Student: The target is a nuclear transport factor 2 family protein from Microbacteriaceae.

Target sequence: MTDTQLRTRTEEIEAIKQLKARYFRALDTKDWDAFRDVFVDDPQIGPIENGFPDYLLALRPPEARGTVTNETGFDAFIDRNRRFIGPLITTHHGHQPEIELNGADEATGIWAMEDVLVWRKEGYRLRGTGHYWETYRKVDDEWKIASLKLTRLYVYVENIEALE

Starting binder: MTRKERAAEILSLIALMFDLGAASGNDGVKSVTITIEFEDSDGDTVTRTLTVDLDDSPEEIKEQIEDFVEDAADEASEDAPFATITLIFN

Modelled complex:
């Protein structure tokens, strides 16, 4: 078999949908190696790439700031997810993507999304809605996420009975 | 929980909810509407709403949210600091 396989436009789009599905599963199952693997080596991640806005830092009480770093970059993004998402029960979903192929090795995607996050000990449940705004790049014949931004429409938290 | 502890917990959740939006790149957002629903000491359901302008200084945003949360925590029953907290990004 040759090293090159020609794919149709539909097959490329389906491969990108499979990539995003792996992103969600890795995140929700806390598989941080698989989570890292869906990205290029140095992806652009929304505001985390540039640090937290000043109003967010000013809002947090001093004791809570010790659990959140203002470090930037991909390793900081992975570490933040491990520390904040890791202890939670989570379900992230993306739907109805608008995917555009931009040549052989580049693409964009916009995904409607919603998520559920549950704090087992504190007894909180978060639901959020919004859109993922992503770019993809083909590396070694595999699609990877090159940039990711999540815009929110609303987020709410409800107080529930603790699970632990 | 004391009223100060309830207020601090609500503030931490609101900060996280902003982080989920701001860390996601909601740079075009001009304002955020915060709604807290809770039961008061008489068991009545109370809803309070604050809209903050993100063009204000960080200190002004912080002060508005802190005052809003402290007032809600003062009214809320000791058993449950809130029923829901909602952020709408405008």
């Amino acid at each position: 078999m040759t090293d090159t396989q020609l794919r149709t436009r539909t097959e490329e789009i389906e491969a990108i949908k499979q990539l995003k599905a792996r992103y969600f599963r890795a995140l929700d199952t806390k598989d941080w190696d698989a989570f890292r693997d869906v990205f290029v080596d140095d992806p652009q991640i929304g505001p985390i790439e540039n640090g937290f806005p000043d109003y967010l830092l000013a809002l947090r009480p001093p004791e809570a700031r010790g659990t959140v770093t203002n470090e930037t970059g991909f390793d900081a993004f992975i570490d933040r997810n491990r520390r904040f998402i890791g202890p939670l029960i989570t379900t992230h979903h993306g739907h109805q993507p608008e995917i555009e192929l931009n040549g052989a090795d580049e693409a964009t995607g916009i995904w409607a999304m919603e998520d559920v996050l549950v704090w087992r000990k504190e007894g909180y449940r978060l639901r959020g809605t919004g859109h993922y705004w992503e770019t993809y790049r083909k590396v070694d014949d595999e699609w990877k996420i090159a940039s990711l931004k999540l815009t929110r429409l609303y987020v709410y938290v409800e107080n529930i009975e603790a699970l632990e | 929980m004391t009223r100060k502890e309830r207020a601090a917990e609500i503030l931490s959740l609101i900060a996280l909810m902003f982080d989920l939006g701001a860390a996601s790149g909601n740079d075009g957002v001009k304002s955020v509407t915060i709604t807290i629903e809770f039961e008061d000491s008489d068991g009545d359901t109370v809803t309070r709403t604050l809209t903050v302008d993100l063009d204000d200084s960080p200190e002004e945003i912080k002060e508005q949210i802190e005052d809003f949360v402290e007032d809600a925590a003062d009214e809320a029953s000791e058993d449950a600091p809130f029923a829901t907290i909602t952020l709408i990004f405008n």

Tutor: Every structure and binding effect here is computed, and none is measured.

Student: The first variant swaps the binder's phenylalanine 18 to tyrosine and phenylalanine 89 to proline. Phe18 rests against target Tyr55, Leu56 and Leu59, while Phe89 touches target Arg152 and Val155 and pairs backbones with Leu153. Is this a better binder?

Tutor: No, it is predicted to be far poorer, with no reliable placement on the target. Proline lacks the backbone NH used in strand pairing, a possible cause, though Tyr18 may contribute.

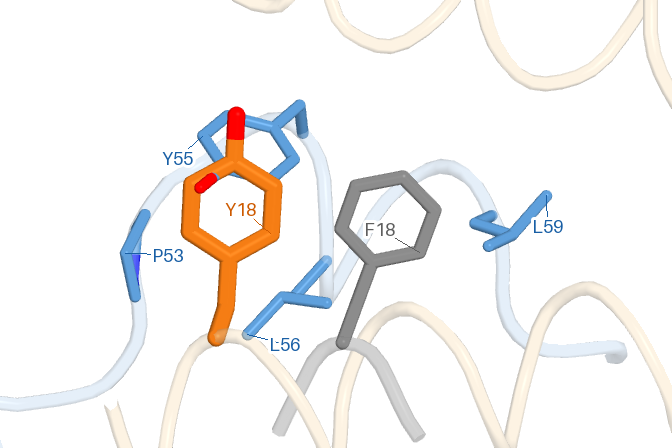
Phenylalanine 18 to tyrosine, overlaid on the parent's pose near target Tyr55, Leu56 and Leu59, with old side chains gray, new ones orange and target residues blue. Throughout, dashed lines are the polar contacts of just the one model drawn; the text goes by what most predictions agree on, which may be fewer bonds.

Student: Take serine 12 to threonine, phenylalanine 18 to tyrosine, glycine 25 to serine and isoleucine 88 to glutamine. Apart from Phe18, these only graze the target. Does binding drop?

Tutor: Yes, predicted binding drops steeply. The binder shifts, Tyr18 lies against target Phe52, Pro53 and Leu56, and binder Ser24 loses its backbone bond to target Leu150. A hydroxyl may suit this greasy patch badly, but Tyr18 never appears alone.

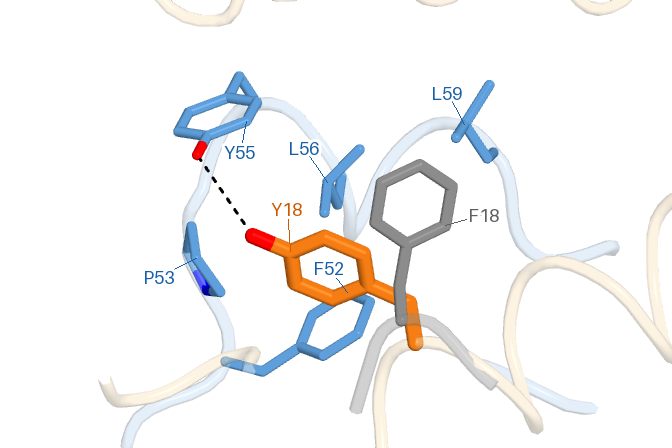
Phenylalanine 18 to tyrosine, with target Phe52, Pro53, Tyr55, Leu56 and Leu59.

Student: Next come glutamate 9 to glutamine, phenylalanine 18 to methionine, aspartate 19 to glutamate and threonine 84 to serine. Glu9 hydrogen-bonds to target Tyr124, Asp19 forms a salt bridge with target Arg60, and Thr84 touches target Glu158. Is binding diminished?

Tutor: No, it is predicted to be enhanced, and this becomes the parent sequence. The hydrogen bond and salt bridge survive, Met18 leans on target Tyr55, and Ser84 adds target Tyr156. Binder Leu16 and Ala23 gain target Phe84 and Phe52, respectively. These conservative swaps may together let the helix settle better.

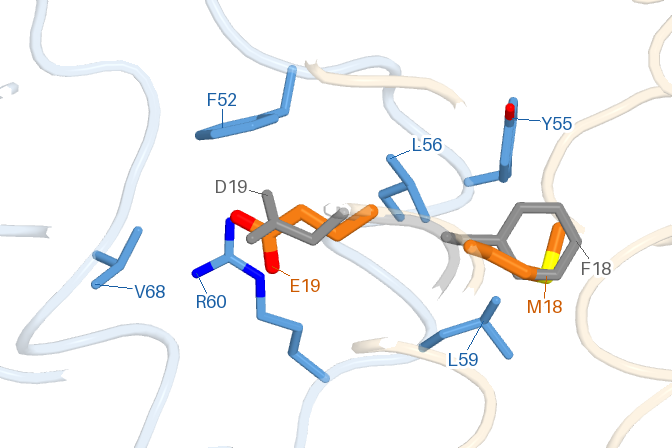
Aspartate 19 to glutamate and phenylalanine 18 to methionine, with target Phe52, Tyr55, Leu56 and Arg60.

Student: How do leucine 20 to glutamine, glycine 21 to tryptophan, alanine 23 to phenylalanine and alanine 83 to glutamate look? On the target, Leu20 touches Leu126, Gly21 skims Arg152, Ala23 meets Pro47 and Phe52, and Ala83 pairs backbones with Asn159.

Tutor: Poor: modelled binding deteriorates. Gln20 trades Leu126 for a hydrogen bond to Arg152, Phe23 moves to target Ile48, and Trp21 gains little. Losing hydrophobic contact probably outweighs the new bond.

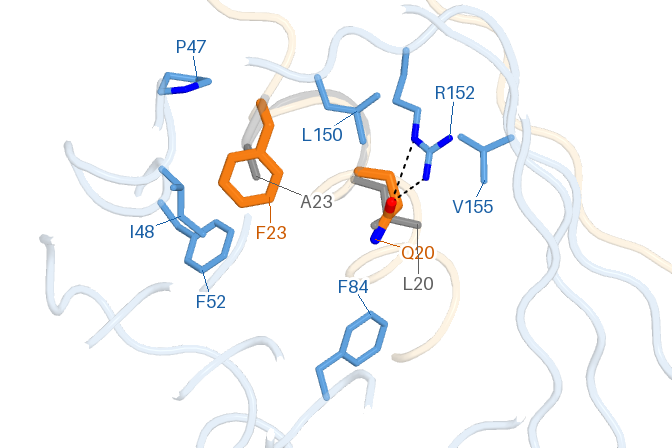
Alanine 23 to phenylalanine and leucine 20 to glutamine, with target Pro47, Ile48, Phe52 and Arg152.

Student: Consider leucine 13 to isoleucine, glutamate 19 to alanine, glycine 21 to asparagine and proline 58 to serine. On the target, Leu13 touches Tyr124, Glu19 bridges to Arg60, and Pro58 meets Asp54 and Tyr55. Do they raise, lower or preserve binding?

Tutor: They lower predicted binding greatly, and no dependable pose emerges. Shortening residue 19 and replacing Pro58 might both loosen the hold on that target helix.

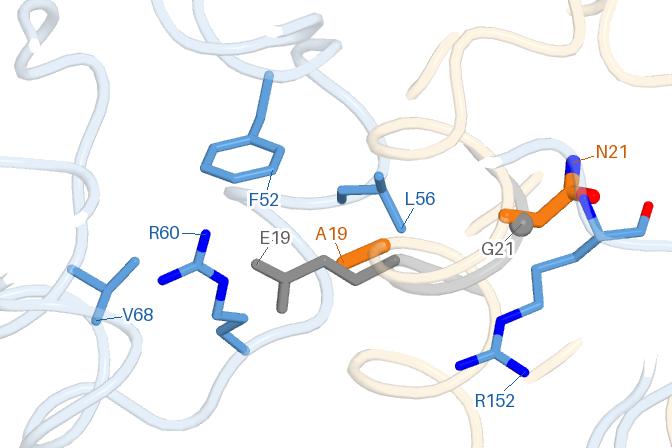
Glutamate 19 to alanine and glycine 21 to asparagine, overlaid on the parent's pose near target Phe52, Arg60 and Arg152.

Student: What about isoleucine 61 to valine with phenylalanine 82 to leucine? Ile61 touches target Tyr55, and Phe82 lies against target Tyr124 and Asn159. Does this beat the parent sequence?

Tutor: No, it is a poorer binder by prediction. Val61 still reaches Tyr55, but Leu82 keeps only a backbone bond to Asn159. The lost ring contact is the likelier cause.

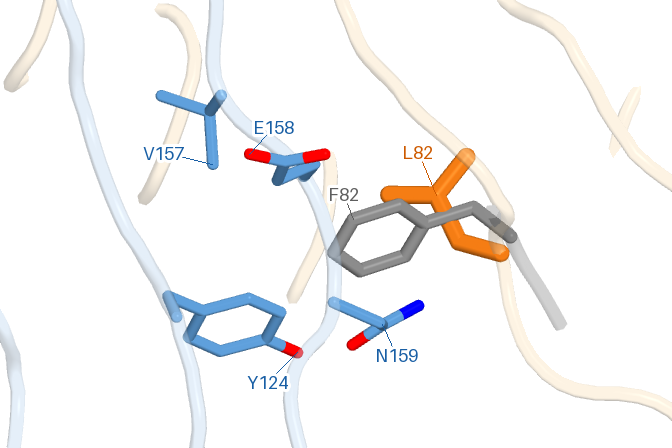
Phenylalanine 82 to leucine, with target Tyr124, Val157 and Asn159.

Student: Judge alanine 23 to glycine with threonine 86 to leucine. Ala23 touches target Pro47 and Phe52, and Thr86 touches target Tyr154. Does binding fall?

Tutor: No, computed binding climbs, and both swaps enter the parent sequence. Leu86 spans target Tyr154 and Tyr156, and binder Phe89 gains Tyr154, while Gly23 makes little contact. Leucine plausibly covers those rings better, though glycine's share is unknown.

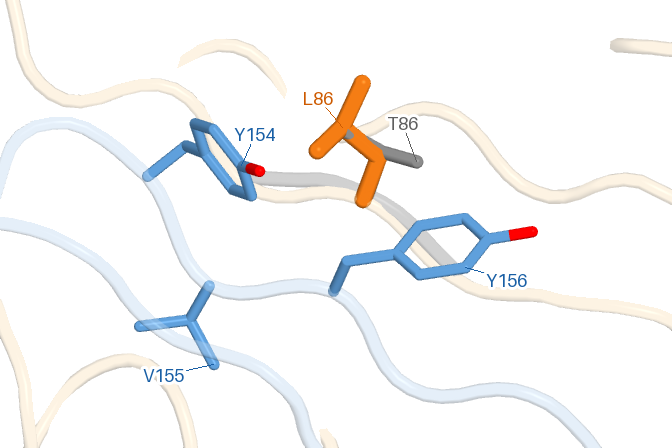
Threonine 86 to leucine, with target Tyr154, Val155 and Tyr156.

Student: Now methionine 17 to phenylalanine, asparagine 26 to aspartate, lysine 62 to glutamate and leucine 86 to threonine. On the target, Met17 covers Val155 through Val157, Asn26 touches Thr151, and Lys62 meets Ala58 and Leu59. Is binding weakened?

Tutor: Yes, severely in the prediction, which finds no convincing arrangement. Leucine's coverage of the tyrosines is given up, and a rigid ring may not fit where Met17 lies.

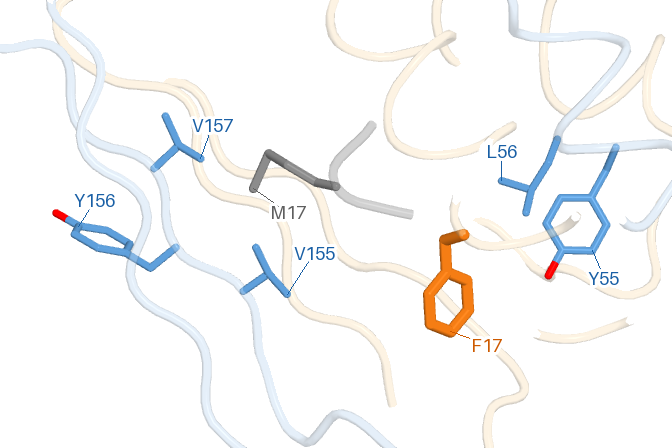
Methionine 17 to phenylalanine, overlaid on the parent's pose near target Val155, Tyr156 and Val157.

Student: How promising are methionine 17 to tyrosine, glutamate 19 to leucine, glycine 25 to tryptophan and alanine 83 to threonine? Met17 and Ala83 meet the target strand, Glu19 pairs with target Arg60, and Gly25 brushes target Pro47.

Tutor: Not at all: predicted binding deteriorates badly. Tyr17 leaves that stretch of strand and hydrogen-bonds to target Asp115 and Arg152, Trp25 reaches target Tyr55, and the salt bridge disappears. Bulky rings seem to force a less favorable fit despite the new contacts.

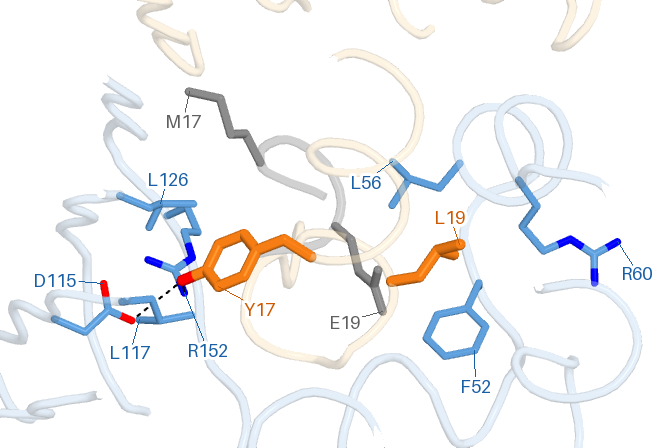
Methionine 17 to tyrosine and glutamate 19 to leucine, with the parent overlaid on the new pose near target Arg60, Asp115 and Arg152.

Student: Take leucine 13 to phenylalanine, serine 24 to proline, isoleucine 65 to glutamate and phenylalanine 82 to methionine. Leu13 and Phe82 touch target Tyr124, Ser24 skims target Pro47, and Ile65 meets target Leu59. Which way does binding go?

Tutor: Far down, in the model. Phe13 adds target Trp119 and Val157, but Met82 loses Asn159, Glu65 loses Leu59, and binder Met18 and Ile61 leave target Tyr55. A charge probably disrupts this hydrophobic patch.

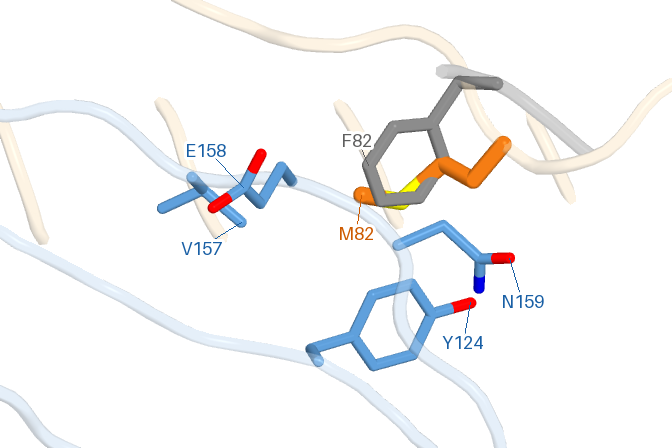
Phenylalanine 82 to methionine, with target Tyr124, Val157 and Asn159.

Student: Next are glycine 25 to valine, phenylalanine 82 to tyrosine, leucine 87 to methionine and phenylalanine 89 to glutamine. Leu87 pairs backbones with target Val155, and Phe89 touches target Arg152, Tyr154 and Val155. Is this the better binder?

Tutor: No, it is expected to be much poorer, and its position is uncertain. Removing Phe89's ring may unseat the strand's end, though any of these swaps could matter.

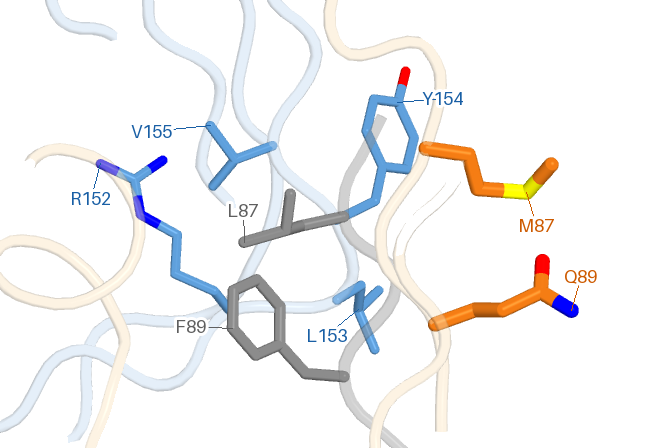
Phenylalanine 89 to glutamine and leucine 87 to methionine, overlaid on the parent's pose near target Arg152 through Val155.

Student: Judge glutamate 19 to histidine, leucine 20 to methionine, phenylalanine 82 to threonine and isoleucine 85 to lysine. On the target, these touch Arg60, Leu126, Tyr124 and the Val157 backbone, respectively. Does binding drop?

Tutor: Yes, sharply by prediction, with no trustworthy pose. Losing Phe82's ring and putting a charge on a hydrophobic strand position are plausible causes.

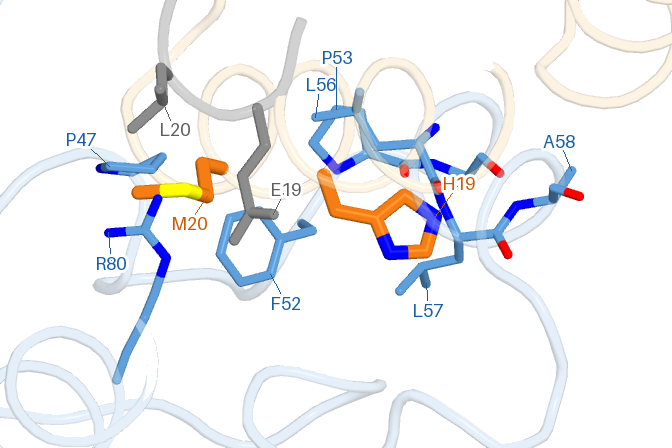
Leucine 20 to methionine and glutamate 19 to histidine, overlaid on the parent's pose near target Pro47, Phe52 and Leu56.

Student: Try lysine 62 to isoleucine, phenylalanine 82 to tyrosine, serine 84 to lysine and leucine 86 to tryptophan. On the target, Lys62 touches Ala58 and Leu59, Ser84 meets Tyr156 and Glu158, and Leu86 spans Tyr154 and Tyr156. Is binding diminished?

Tutor: Yes, predicted binding is greatly diminished. Tyr82 loses target Tyr124, Lys84 loses Glu158 despite their opposite charges, and binder Phe89 loses Tyr154. Trp86 keeps both tyrosines, but the larger residues may crowd the strand.

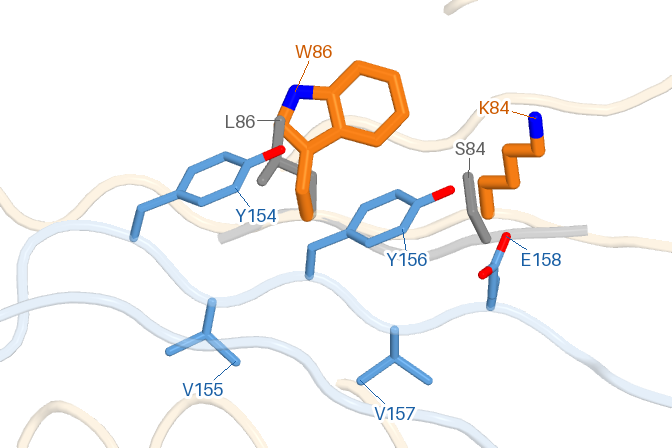
Leucine 86 to tryptophan and serine 84 to lysine, with target Tyr154, Tyr156 and Glu158.

Student: How do glutamate 19 to aspartate, serine 24 to threonine, asparagine 26 to tyrosine and leucine 86 to isoleucine look? Besides its bridge, Glu19 touches target Phe52 and Leu56, while Asn26 touches target Thr151.

Tutor: Very poor in the computation. Thr24 bonds to target Leu150 and Asp19 keeps the bridge, but Asp19 loses Phe52 and Leu56, Tyr26 has no lasting partner, and Ile86 loses target Tyr154. The lost packing probably dominates.

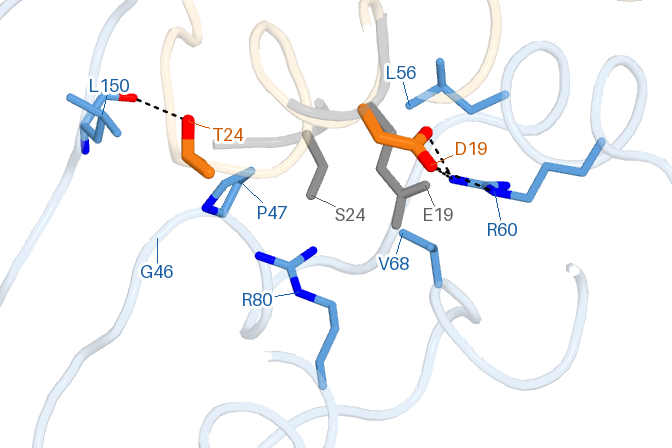
Serine 24 to threonine and glutamate 19 to aspartate, with the parent overlaid on the new pose near target Leu56, Arg60 and Leu150.

Student: Do methionine 17 to tyrosine, leucine 54 to glutamine, phenylalanine 82 to tyrosine and leucine 87 to lysine raise, lower or preserve binding? Leu54 touches target Tyr55, and the others line the target strand.

Tutor: They lower predicted binding drastically, leaving no settled pose. Each makes a hydrophobic position more polar, which may be the shared problem.

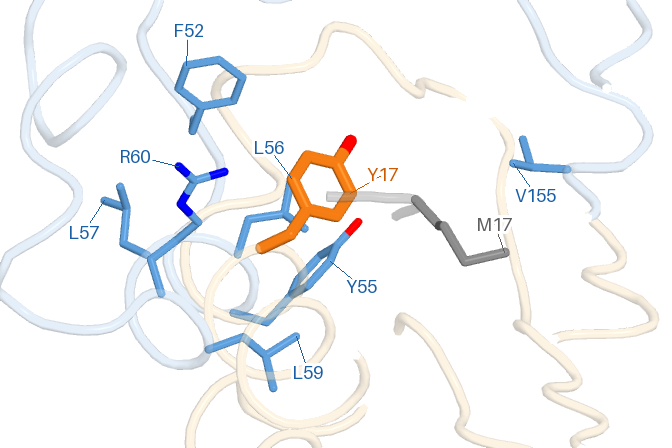
Methionine 17 to tyrosine, overlaid on the parent's pose near target Tyr55, Leu56 and Val155.

Student: Is glutamate 19 to glutamine with isoleucine 65 to leucine an improvement? Glu19 bridges to target Arg60, and Ile65 rests on target Leu59.

Tutor: No, it is predicted to be on par, and the parent sequence stays. Gln19 keeps target Phe52 and hydrogen-bonds to target Gly51's backbone, while Leu65 only grazes Leu59. Binder Ser12 now bonds to Arg60, perhaps offsetting lost contacts with target Tyr55. The salt bridge appears dispensable.

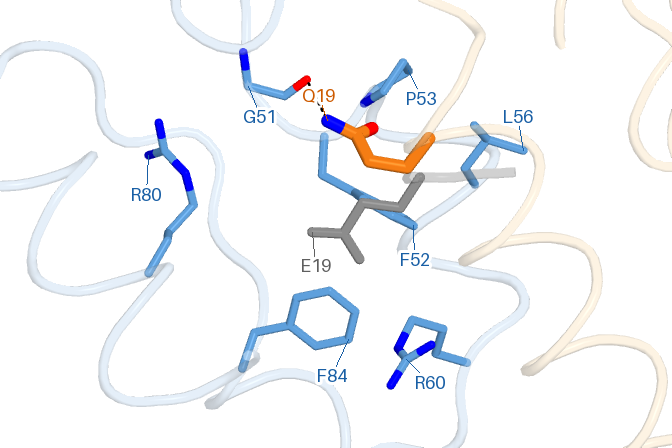
Glutamate 19 to glutamine, with target Gly51, Phe52 and Arg60.

Student: Judge leucine 11 to phenylalanine, leucine 20 to methionine, proline 81 to serine and leucine 87 to valine. On the target, Leu11 skims Leu59, Leu20 touches Leu126, Pro81 meets Asn159, and Leu87 pairs with Val155. Does binding drop?

Tutor: No, predicted binding climbs, and these swaps are kept. Phe11 settles against Leu59, Met20 and Val87 retain their partners, and Ser81 eases off Asn159. Binder Phe89 adds packing against target Leu153. Phe11's reach and valine's preference for strands may both help.

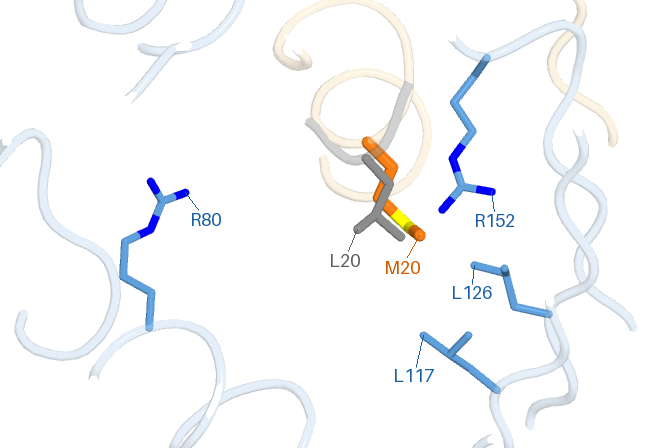
Leucine 20 to methionine, with target Leu117, Leu126 and Arg152.

Student: Which design comes out best?

Tutor: That last variant, predicted to bind far better than the start, with a confidently modelled interface.

Final binder: MTRKERAAQIFSLIALMMEMGAGSGNDGVKSVTITIEFEDSDGDTVTRTLTVDLDDSPEEIKEQIEDFVEDAADEASEDASFASILVIFN

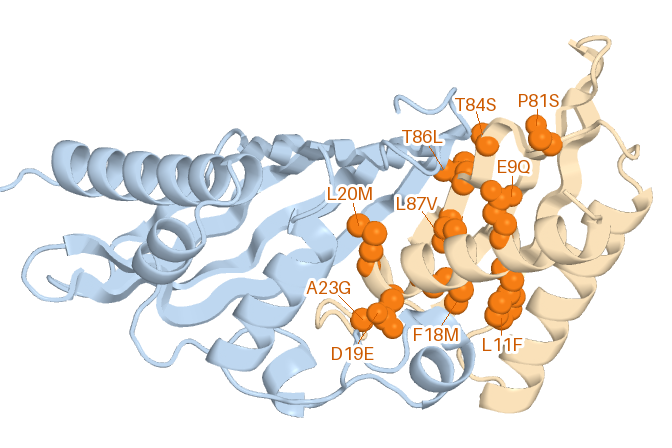
The final complex, with the target pale blue, the binder pale orange and side chains that differ from the start as orange spheres.

Student: What does this target want from a binder?

Tutor: The predictions favor a strand whose residues 83, 85, 87 and 89 pair backbones with target Asn159, Val157, Val155 and Leu153. Along it, they favor phenylalanine at 82 and 89, a small residue at 84, and leucine at 86 across target Tyr154 and Tyr156.

They also favor hydrophobic helix faces. Binder Phe11, Met18, Ile61 and Ile65 cover target Tyr55 and Leu59, while Leu13, Leu16, Met17 and Met20 meet target Tyr124, Trp119, Val155 and Leu126, respectively. Binder Gln9 hydrogen-bonds to Tyr124, and position 19 suits glutamate or glutamine beside target Phe52.

They disfavor replacing Phe82 or Phe89, rings at 17, tyrosine at 18, anything larger than glycine at 21 or 25, and charges at 65, 85 or 87. Since every variant combines swaps, each single-position preference remains an inference.